Side-chain preferences of an antibody Fv against a Micrococcales MGMT family protein

The binder covers a largely helical surface of its target, an MGMT family protein from Micrococcales. An N-terminal helix rich in charged residues forms one part of this surface, and a second helix and the loop that follows it present a mixture of polar and nonpolar side chains. The binder is an antibody Fv, made up of heavy chain (HC) and light chain (LC) variable domains.

Target sequence: MVDDLRLERILRAVEGIPEGQVATYGTIGKIVGESPRVVGNVMARWGSNVPWWRVVNARGEIPGHHHRVREHWEREGLLGPAHETGQETPSDGTLRVRLSNVAADVVILTANFERAVEDLPSDAASDSYS

Starting design: VH: QVQLQESGPGLVKPSETLSLTCTVSGFSVSTRNLHWVRQAPGKGLEWLGVIFAGGTTNYNTPFTSRLTISVDTSKNQFSLKLSSVTAADTAVYYCARFSPGVFDHWGQGTLVTVSS VL: EIVLTQSPDFQSVTPKEKVTITCRASQSVGDALHWYQQKPDQSPKLLIKHASTLLSGIPSRFSGSGSGTDFTLTINSLEAEDAATYYCQQNFDGPFTFGQGTKLEIK

The predicted pose of the binder on its target:
């Protein structure tokens, strides 16, 4: 079970991903100091609370059955480049982004994260946060 | 001290646009997810939508065509506009700040009556 | 959308008695279920987050339990000040939804 402070840090890191860009579970994990598995568990449980469509796996896909991925990706311009390049698309209709084109810069993500968490308490008990 | 306060006209005519502002203090509107929730008289709470810290919005399905949530960072405010209102939109409107899993701070609420 | 159904809608209770309010979700929400108290003419106040975590400053007579689809808010020794309407709320999946509310009154 992830405590409230660790949870808040992960979610705020996701909130720092710029519109039209994505980050992998591994990149978020590196920024916040958590494993990709912990980030994935937080996203599976709390993803509806953040711009979850901007967090992808190493293949540029969102695991699970979120039916609104296309809507969000179309709005942010993430959908078109893969189809227009002629690159192989999964036959099952799974949407994929090309990370080389749309992955956010880790330096920028880290700076956004540090600003977003500056008002959080230090390593105190999670209850002091709320 | 974190505070949120709603303001705007208390009476709106049918078919017009309901417009409310939430003024916040104790944090910057650009750093948190900010929500609108409403409550019709004698009824329960209804989530309307959110503006995420990065400026992206997500609206409850019935409101996607009528609702706009926006932020003014220079005034530390965020706002709600709901177009084409009817009597069914009469409610107390709350702005709220979101932290992991919960609405941790709420405004006092403002009643908006839709009446001719 | 995930529907939350509370029971009962209304309950008249005697001080010092134990009160139990239930919330049933139409599909699993894990522990992403929260309890709010709302007194007349006031905004909602968070009591319990993540099904069972009591917020700082909330009296220990309040407790929450459950996971998945079935959740309970318990007030172990009702005080007069606890007369209010209580709401459960889920944020497991959008849109976020609230239960219809349970109004508690003092006999």
């Amino acid at each position: 079970m992830v405590d409230d402070l660790r949870l808040e840090r992960i979610l705020r890191a996701v909130e720092g991903i710029p519109e039209g860009q994505v980050a992998t579970y591994g990149t978020i994990g590196k920024i916040v100091g958590e494993s990709p598995r912990v980030v994935g568990n937080v996203m599976a449980r709390w993803g509806s609370n953040v711009p979850w469509w901007r967090v992808v796996n190493a293949r540029g896909e969102i695991p699970g059955h979120h039916h609104r991925v296309r809507e969000h990706w179309e709005r942010e311009g993430l959908l078109g480049p893969a189809h227009e390049t002629g690159q192989e698309t999964p036959s099952d209709g799974t949407l994929r982004v090309r990370l080389s084109n749309v992955a956010a810069d880790v330096v920028i993500l880290t700076a956004n994260f540090e600003r977003a968490v500056e008002d959080l308490p230090s390593d105190a008990a999670s209850d002091s946060y709320s | 001290q974190v505070q949120l306060q709603e303001s705007g006209p208390g009476l709106v005519k049918p078919s017009e646009t309901l417009s409310l502002t939430c003024t916040v203090s104790g944090f910057s509107v650009s750093t948190r997810n900010l929500h609108w929730v409403r409550q019709a008289p004698g009824k329960g709470l209804e989530w309307l939508g959110v503006i995420f810290a990065g400026g992206t919005t997500n609206y409850n399905t019935p409101f996607t065509s009528r609702l706009t949530i926006s932020v003014d960072t220079s005034k530390n405010q965020f706002s709600l506009k709901l177009s084409s209102v009817t009597a069914a939109d009469t409610a107390v409107y709350y702005c709220a700040r979101f932290s992991p899993g919960v609405f941790d701070h709420w405004g006092q609420g403002t009643l908006v009556t839709v009446s001719s | 959308e995930i529907v939350l159904t509370q029971s009962p809608d209304f309950q008249s209770v005697t001080p010092k008695e134990k009160v139990t309010i239930t919330c049933r979700a139409s599909q699993s929400v894990g522990d992403a279920l929260h309890w709010y108290q709302q007194k007349p003419d006031q905004s909602p106040k968070l009591l319990i987050k993540h099904a069972s975590t009591l917020l700082s400053g909330i009296p220990s007579r309040f407790s929450g339990s459950g996971s998945g689809t079935d959740f309970t808010l318990t007030i172990n020794s009702l005080e007069a000040e606890d007369a209010a309407t209580y709401y459960c709320q889920q944020n497991f999946d959008g849109p976020f939804t609230f239960g219809q509310g349970t109004k508690l009154e003092i006999k």

All structures and outcomes described here are computed from a structural model, so they are plausible predictions that no measurement has confirmed. Residues are numbered sequentially along each chain rather than by an antibody scheme, and binder residues carry the label HC or LC.

In the starting design, HC N33 and HC S99 hydrogen bond to target E15 and E8, respectively, and HC F52 rests against target V50 and P51. The CDR-L3 loop gathers around target S48 and N49. Salt bridges join LC D31 to target R45, LC K49 to target D4, and HC R32 to target D119. Each variant is compared with the baseline, meaning the best design up to that point.

1. The swap of G to Q at LC position 94 is predicted to be beneficial. The glycine in CDR-L3 only grazes target S48, whereas glutamine hydrogen bonds to its backbone. An amide with enough reach to meet the target's main chain probably explains the gain. This variant becomes the baseline.

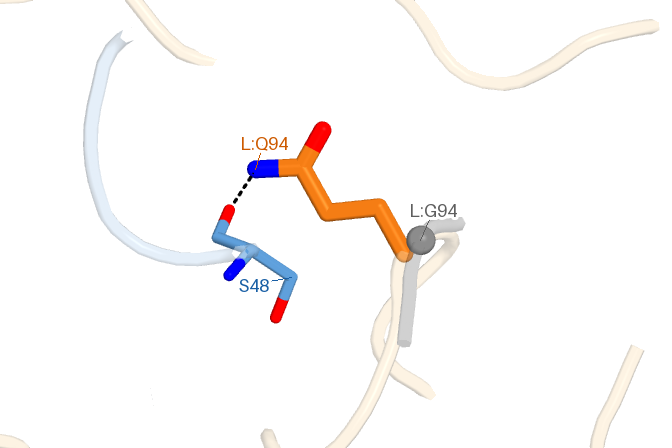
G to Q at LC position 94 beside target S48, with the old residue in gray, the new side chain in orange and the target in blue. Throughout, dashed lines are the polar contacts of just the one model drawn; the text counts only contacts that most of the models share.

2. Combining R to S at HC position 97 with D to E at HC position 104 is predicted to be neutral. Neither CDR-H3 position has a persistent contact with the target before or after, which may be why the swaps are tolerated. Elsewhere, LC N91 stops packing against target N49 at no evident net cost. The baseline is unchanged.

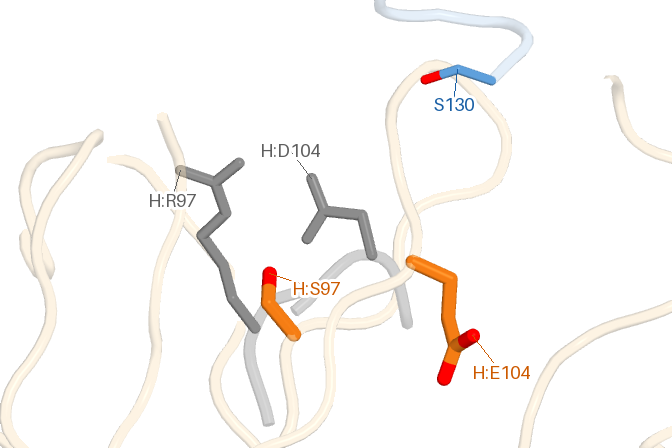
R to S at HC position 97 and D to E at HC position 104, with target S130.

3. With N to S at HC position 33, the Fv is predicted to bind more tightly. The asparagine in CDR-H1 hydrogen bonds to target E15 and to the backbone of target N49, and serine retains only the bond to E15. A small hydroxyl may fit more comfortably beside that carboxylate, though the contacts alone do not explain the gain. The swap is carried forward.

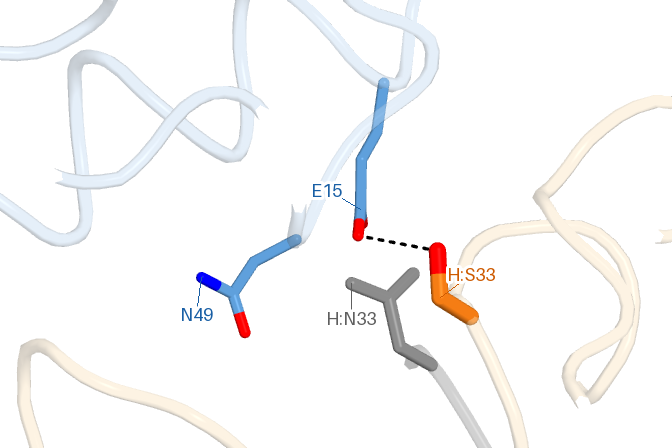
N to S at HC position 33, with target E15 and N49.

4. Changing F to T at HC position 52 is computed to be strongly unfavorable. The phenyl ring in CDR-H2 lies against target V50, P51 and W53, while threonine makes only glancing contact with target E15, and the binder shifts on the target. The short, polar side chain is presumably unable to cover this nonpolar patch. Phenylalanine stays.

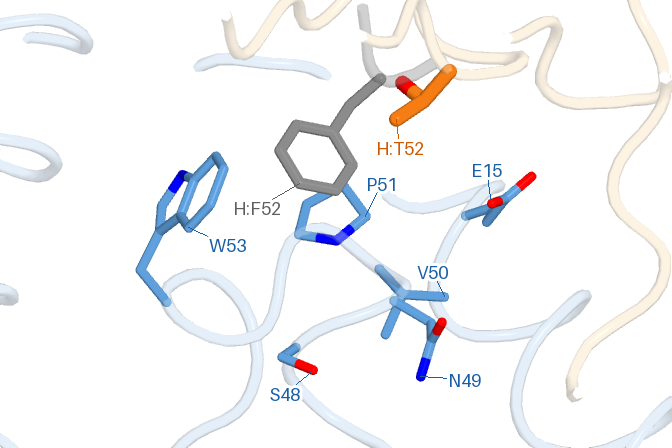
F to T at HC position 52, with target E15, V50, P51 and W53 among the residues drawn.

5. A variant with T to H at HC position 31 is predicted to bind about as well as the baseline. Threonine in CDR-H1 just brushes target E15. Histidine lies against target A116, E118 and D119 and hydrogen bonds to both acidic residues, but LC A32 and LC H34 lose their packing on target W46. The gains and losses may cancel, and the swap is not kept.

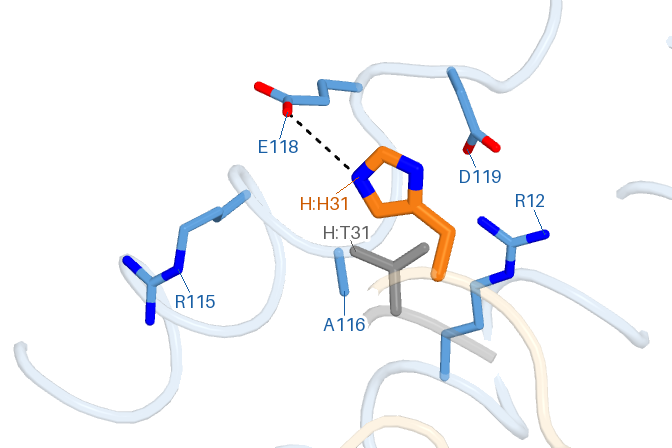
T to H at HC position 31, with the old binder laid onto the new pose beside target R12, R115, A116, E118 and D119.

6. The swap of A to D at HC position 53 is predicted to be deleterious. Both residues pack against target E15 from CDR-H2, so aspartate brings a negative charge next to another. Repulsion is the likely cause, and a new hydrogen bond from HC S99 to target R12 does not make up the loss. The baseline retains alanine.

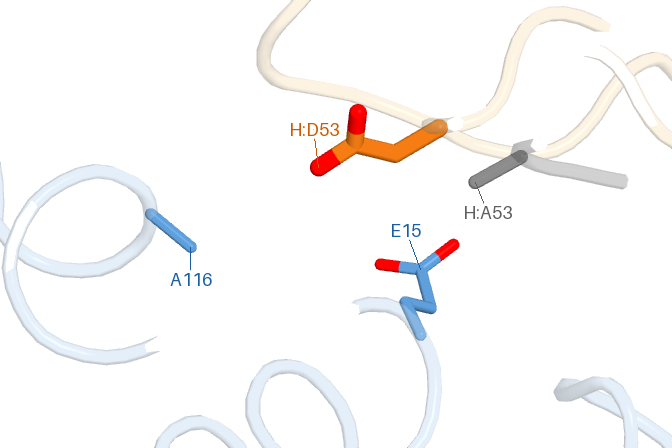
A to D at HC position 53, with target E15 and A116.

7. When F to L at HC position 52 accompanies P to M at HC position 100, the variant is predicted to bind more weakly. Leucine still meets target V50 and P51 but not W53. In CDR-H3, proline packs against target L11, W46 and N49, whereas methionine lies against target D4 and E8 and bonds to the latter through its backbone. The binder shifts, with LC A32 and LC H34 losing their packing on target W46, and LC N91 its packing on target N49. Either swap could be responsible, and neither is adopted.

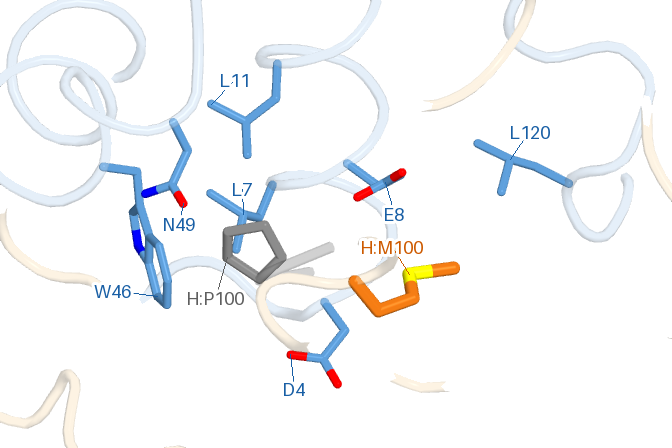
P to M at HC position 100, with target D4, L7, E8, L11, W46, N49 and L120.

8. Together, N to Y at HC position 58 and H to N at LC position 34 are computed to be neutral. In CDR-H2, tyrosine hydrogen bonds to target R68 and packs against target R68 and H72, where asparagine has no lasting contact. In CDR-L1, the swap gives up the histidine's contact with target W46. LC Q94 gains packing on target S48, but HC S33 loses its bond to target E15 and LC N91 its packing on target N49. The changes appear to offset one another, and the baseline stands.

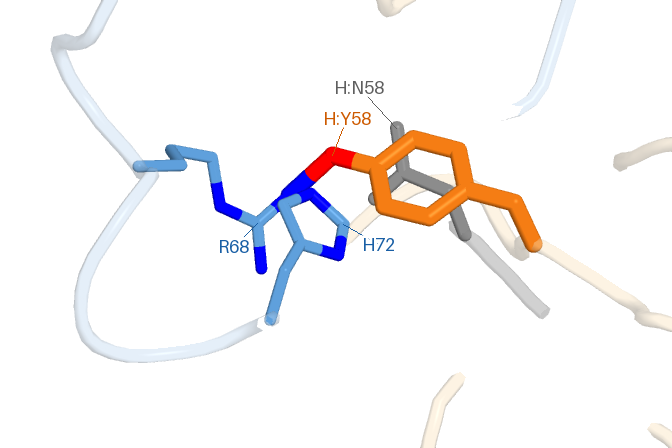
N to Y at HC position 58, with target R68 and H72.

9. Changing A to Y at LC position 32 is predicted to be severely deleterious. The alanine in CDR-L1 sits against target W46, and with tyrosine the model cannot place the binder reliably. A phenol ring may be too large for a space that suits a methyl group, but there are no dependable new contacts to confirm this. Alanine is retained.

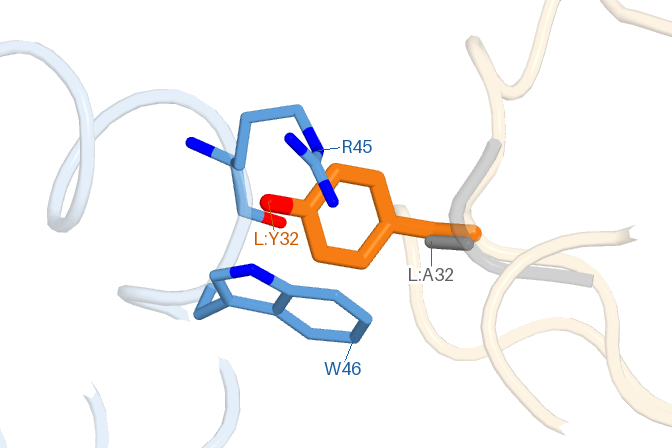
A to Y at LC position 32, with the variant laid onto the earlier design's pose beside target R45 and W46.

10. With F to Y at HC position 52, predicted binding is essentially unchanged. Tyrosine preserves the packing on target V50 and P51, although it loses target W53 and LC A32 loses target W46. Set beside the threonine variant, this suggests that covering target V50 and P51 matters more than reaching W53. The baseline keeps phenylalanine.

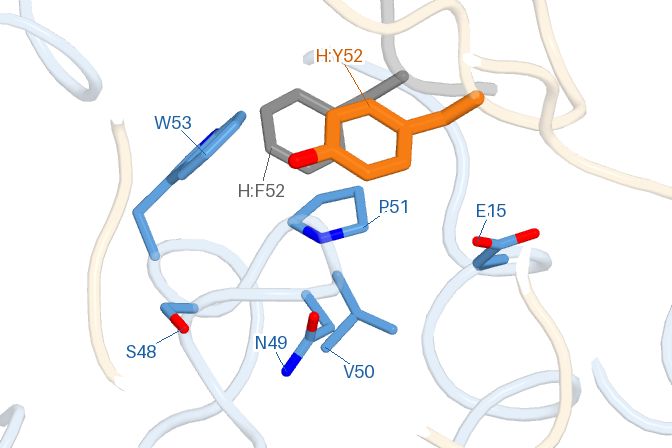
F to Y at HC position 52, with target V50, P51 and W53 among the residues drawn.

11. The swap of F to L at HC position 98 is computed to be favorable. In this baseline the CDR-H3 phenylalanine has no stable contact with the target, nor does the leucine that replaces it. HC R32, however, trades its salt bridge with target D119 for one with target E15, and the backbone of HC S33 gains a hydrogen bond to the same glutamate. LC N91 loses its side-chain bond and packing with target N49. The benefit thus seems indirect, perhaps because a smaller residue lets CDR-H1 settle around target E15. Leucine enters the baseline.

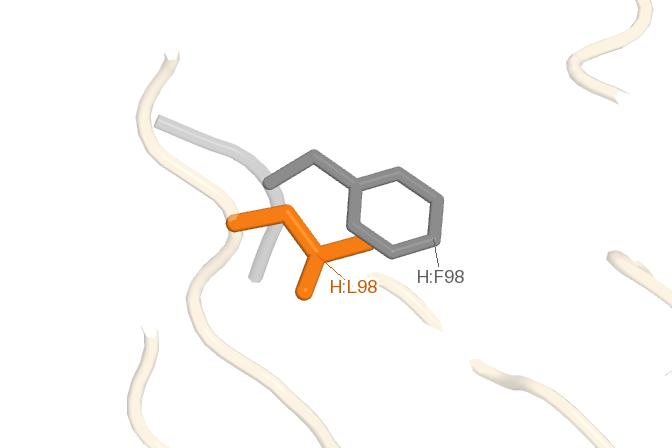
F to L at HC position 98, with no target residue close enough to be drawn.

12. A variant pairing G to S at HC position 54 with H to I at LC position 34 is predicted to bind more tightly. Serine in CDR-H2 hydrogen bonds to target R54, where glycine has no regular partner, while isoleucine gives up the histidine's packing on target W46. New hydrogen bonds also link HC T56 to target E19 and LC H50 to target D4, and HC F52 loses a contact with target N49. The added polar bonds plausibly account for the gain, but neither swap can be credited alone. Both are carried forward.

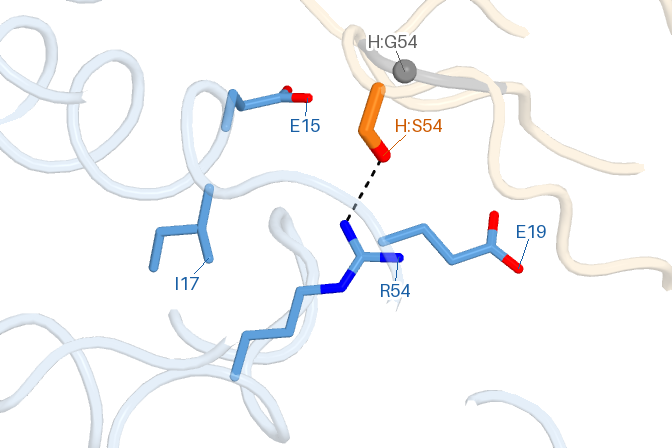
G to S at HC position 54, with target E15, I17, E19 and R54.

13. Changing N to Q at LC position 91 is predicted to be neutral. The asparagine in CDR-L3 bonds to target N49 through its backbone, whereas the longer glutamine only skims target W46, S48 and N49. HC T56 also loses its packing on target W53, and LC H50 its bond to target D4. The contacts do not explain why these losses cost so little. Asparagine remains.

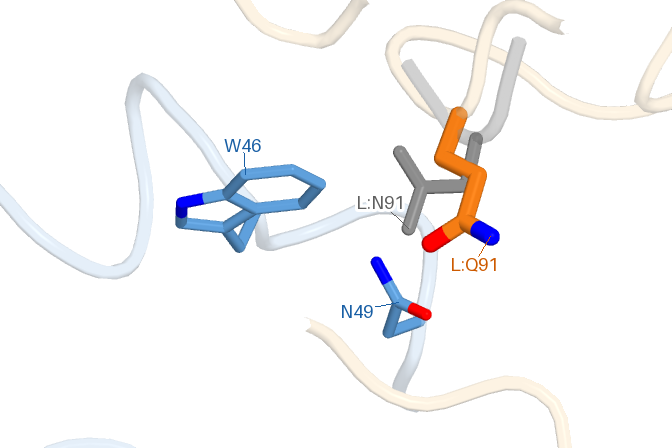
N to Q at LC position 91, with target W46 and N49.

14. The swap of F to P at HC position 52 is computed to be unfavorable. Proline makes no sustained contact in place of the ring's packing on target V50 and P51, and the binder moves. HC A53 loses its packing and backbone bond with target E15, and HC S54 its bond to target R54. New packing of HC V2, HC T31 and HC S54 on target D119, R115 and P18, respectively, does not compensate. Proline probably both uncovers the nonpolar patch and distorts CDR-H2, and it is not kept.

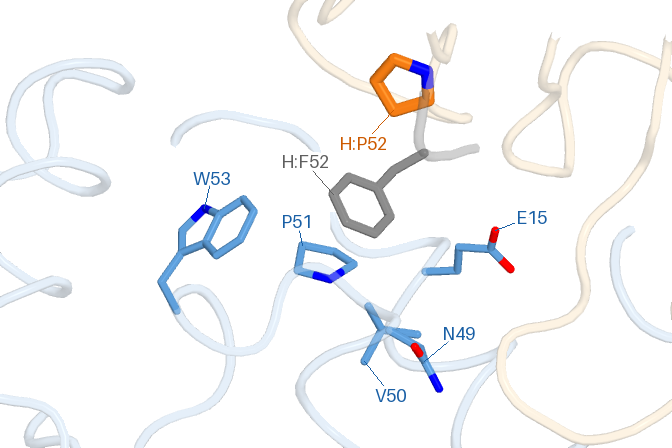
F to P at HC position 52, with target E15, N49, V50, P51 and W53.

The best design overall is variant 12, which differs from the start by HC S33, HC S54, HC L98, LC I34 and LC Q94. It is predicted to bind far more tightly than the starting design, and its interface is modelled with confidence.

Final design: VH: QVQLQESGPGLVKPSETLSLTCTVSGFSVSTRSLHWVRQAPGKGLEWLGVIFASGTTNYNTPFTSRLTISVDTSKNQFSLKLSSVTAADTAVYYCARLSPGVFDHWGQGTLVTVSS VL: EIVLTQSPDFQSVTPKEKVTITCRASQSVGDALIWYQQKPDQSPKLLIKHASTLLSGIPSRFSGSGSGTDFTLTINSLEAEDAATYYCQQNFDQPFTFGQGTKLEIK

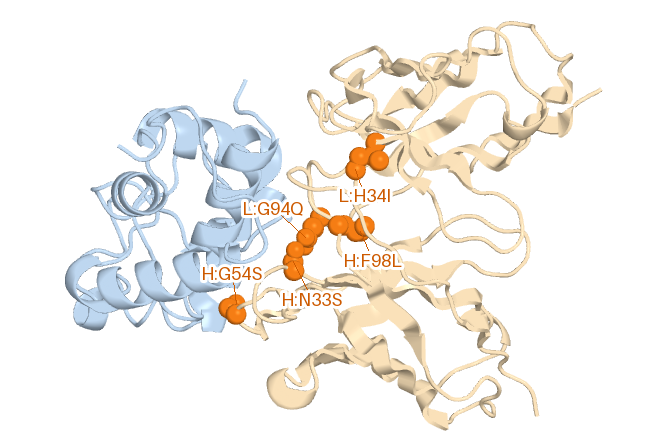
The final complex, with the target in pale blue, the binder in pale orange and the side chains that differ from the start as orange spheres.

Against this target, the predictions favor an aromatic ring, phenylalanine or tyrosine, at HC position 52 to cover target V50 and P51. Around target E15 they favor small, uncharged residues, HC S33 and HC A53, with HC R32 supplying the opposite charge. Glutamine at LC position 94 suits the backbone of target S48, and leucine is preferred to phenylalanine at HC position 98, apparently for an indirect effect. The best model also directs the hydroxyls of HC S54 and HC T56 toward target R54, seats HC P100 against target L7, L11, W46 and N49, and pairs LC D31, LC K49 and LC D93 with target R45, D4 and R68, although no variant isolates these contributions. The predictions disfavor threonine or proline at HC position 52, an acidic residue at HC position 53, and a bulky ring at LC position 32. Extra contacts from HC positions 31 and 58 bring no predicted advantage in variants that also lose contacts with target W46 or E15.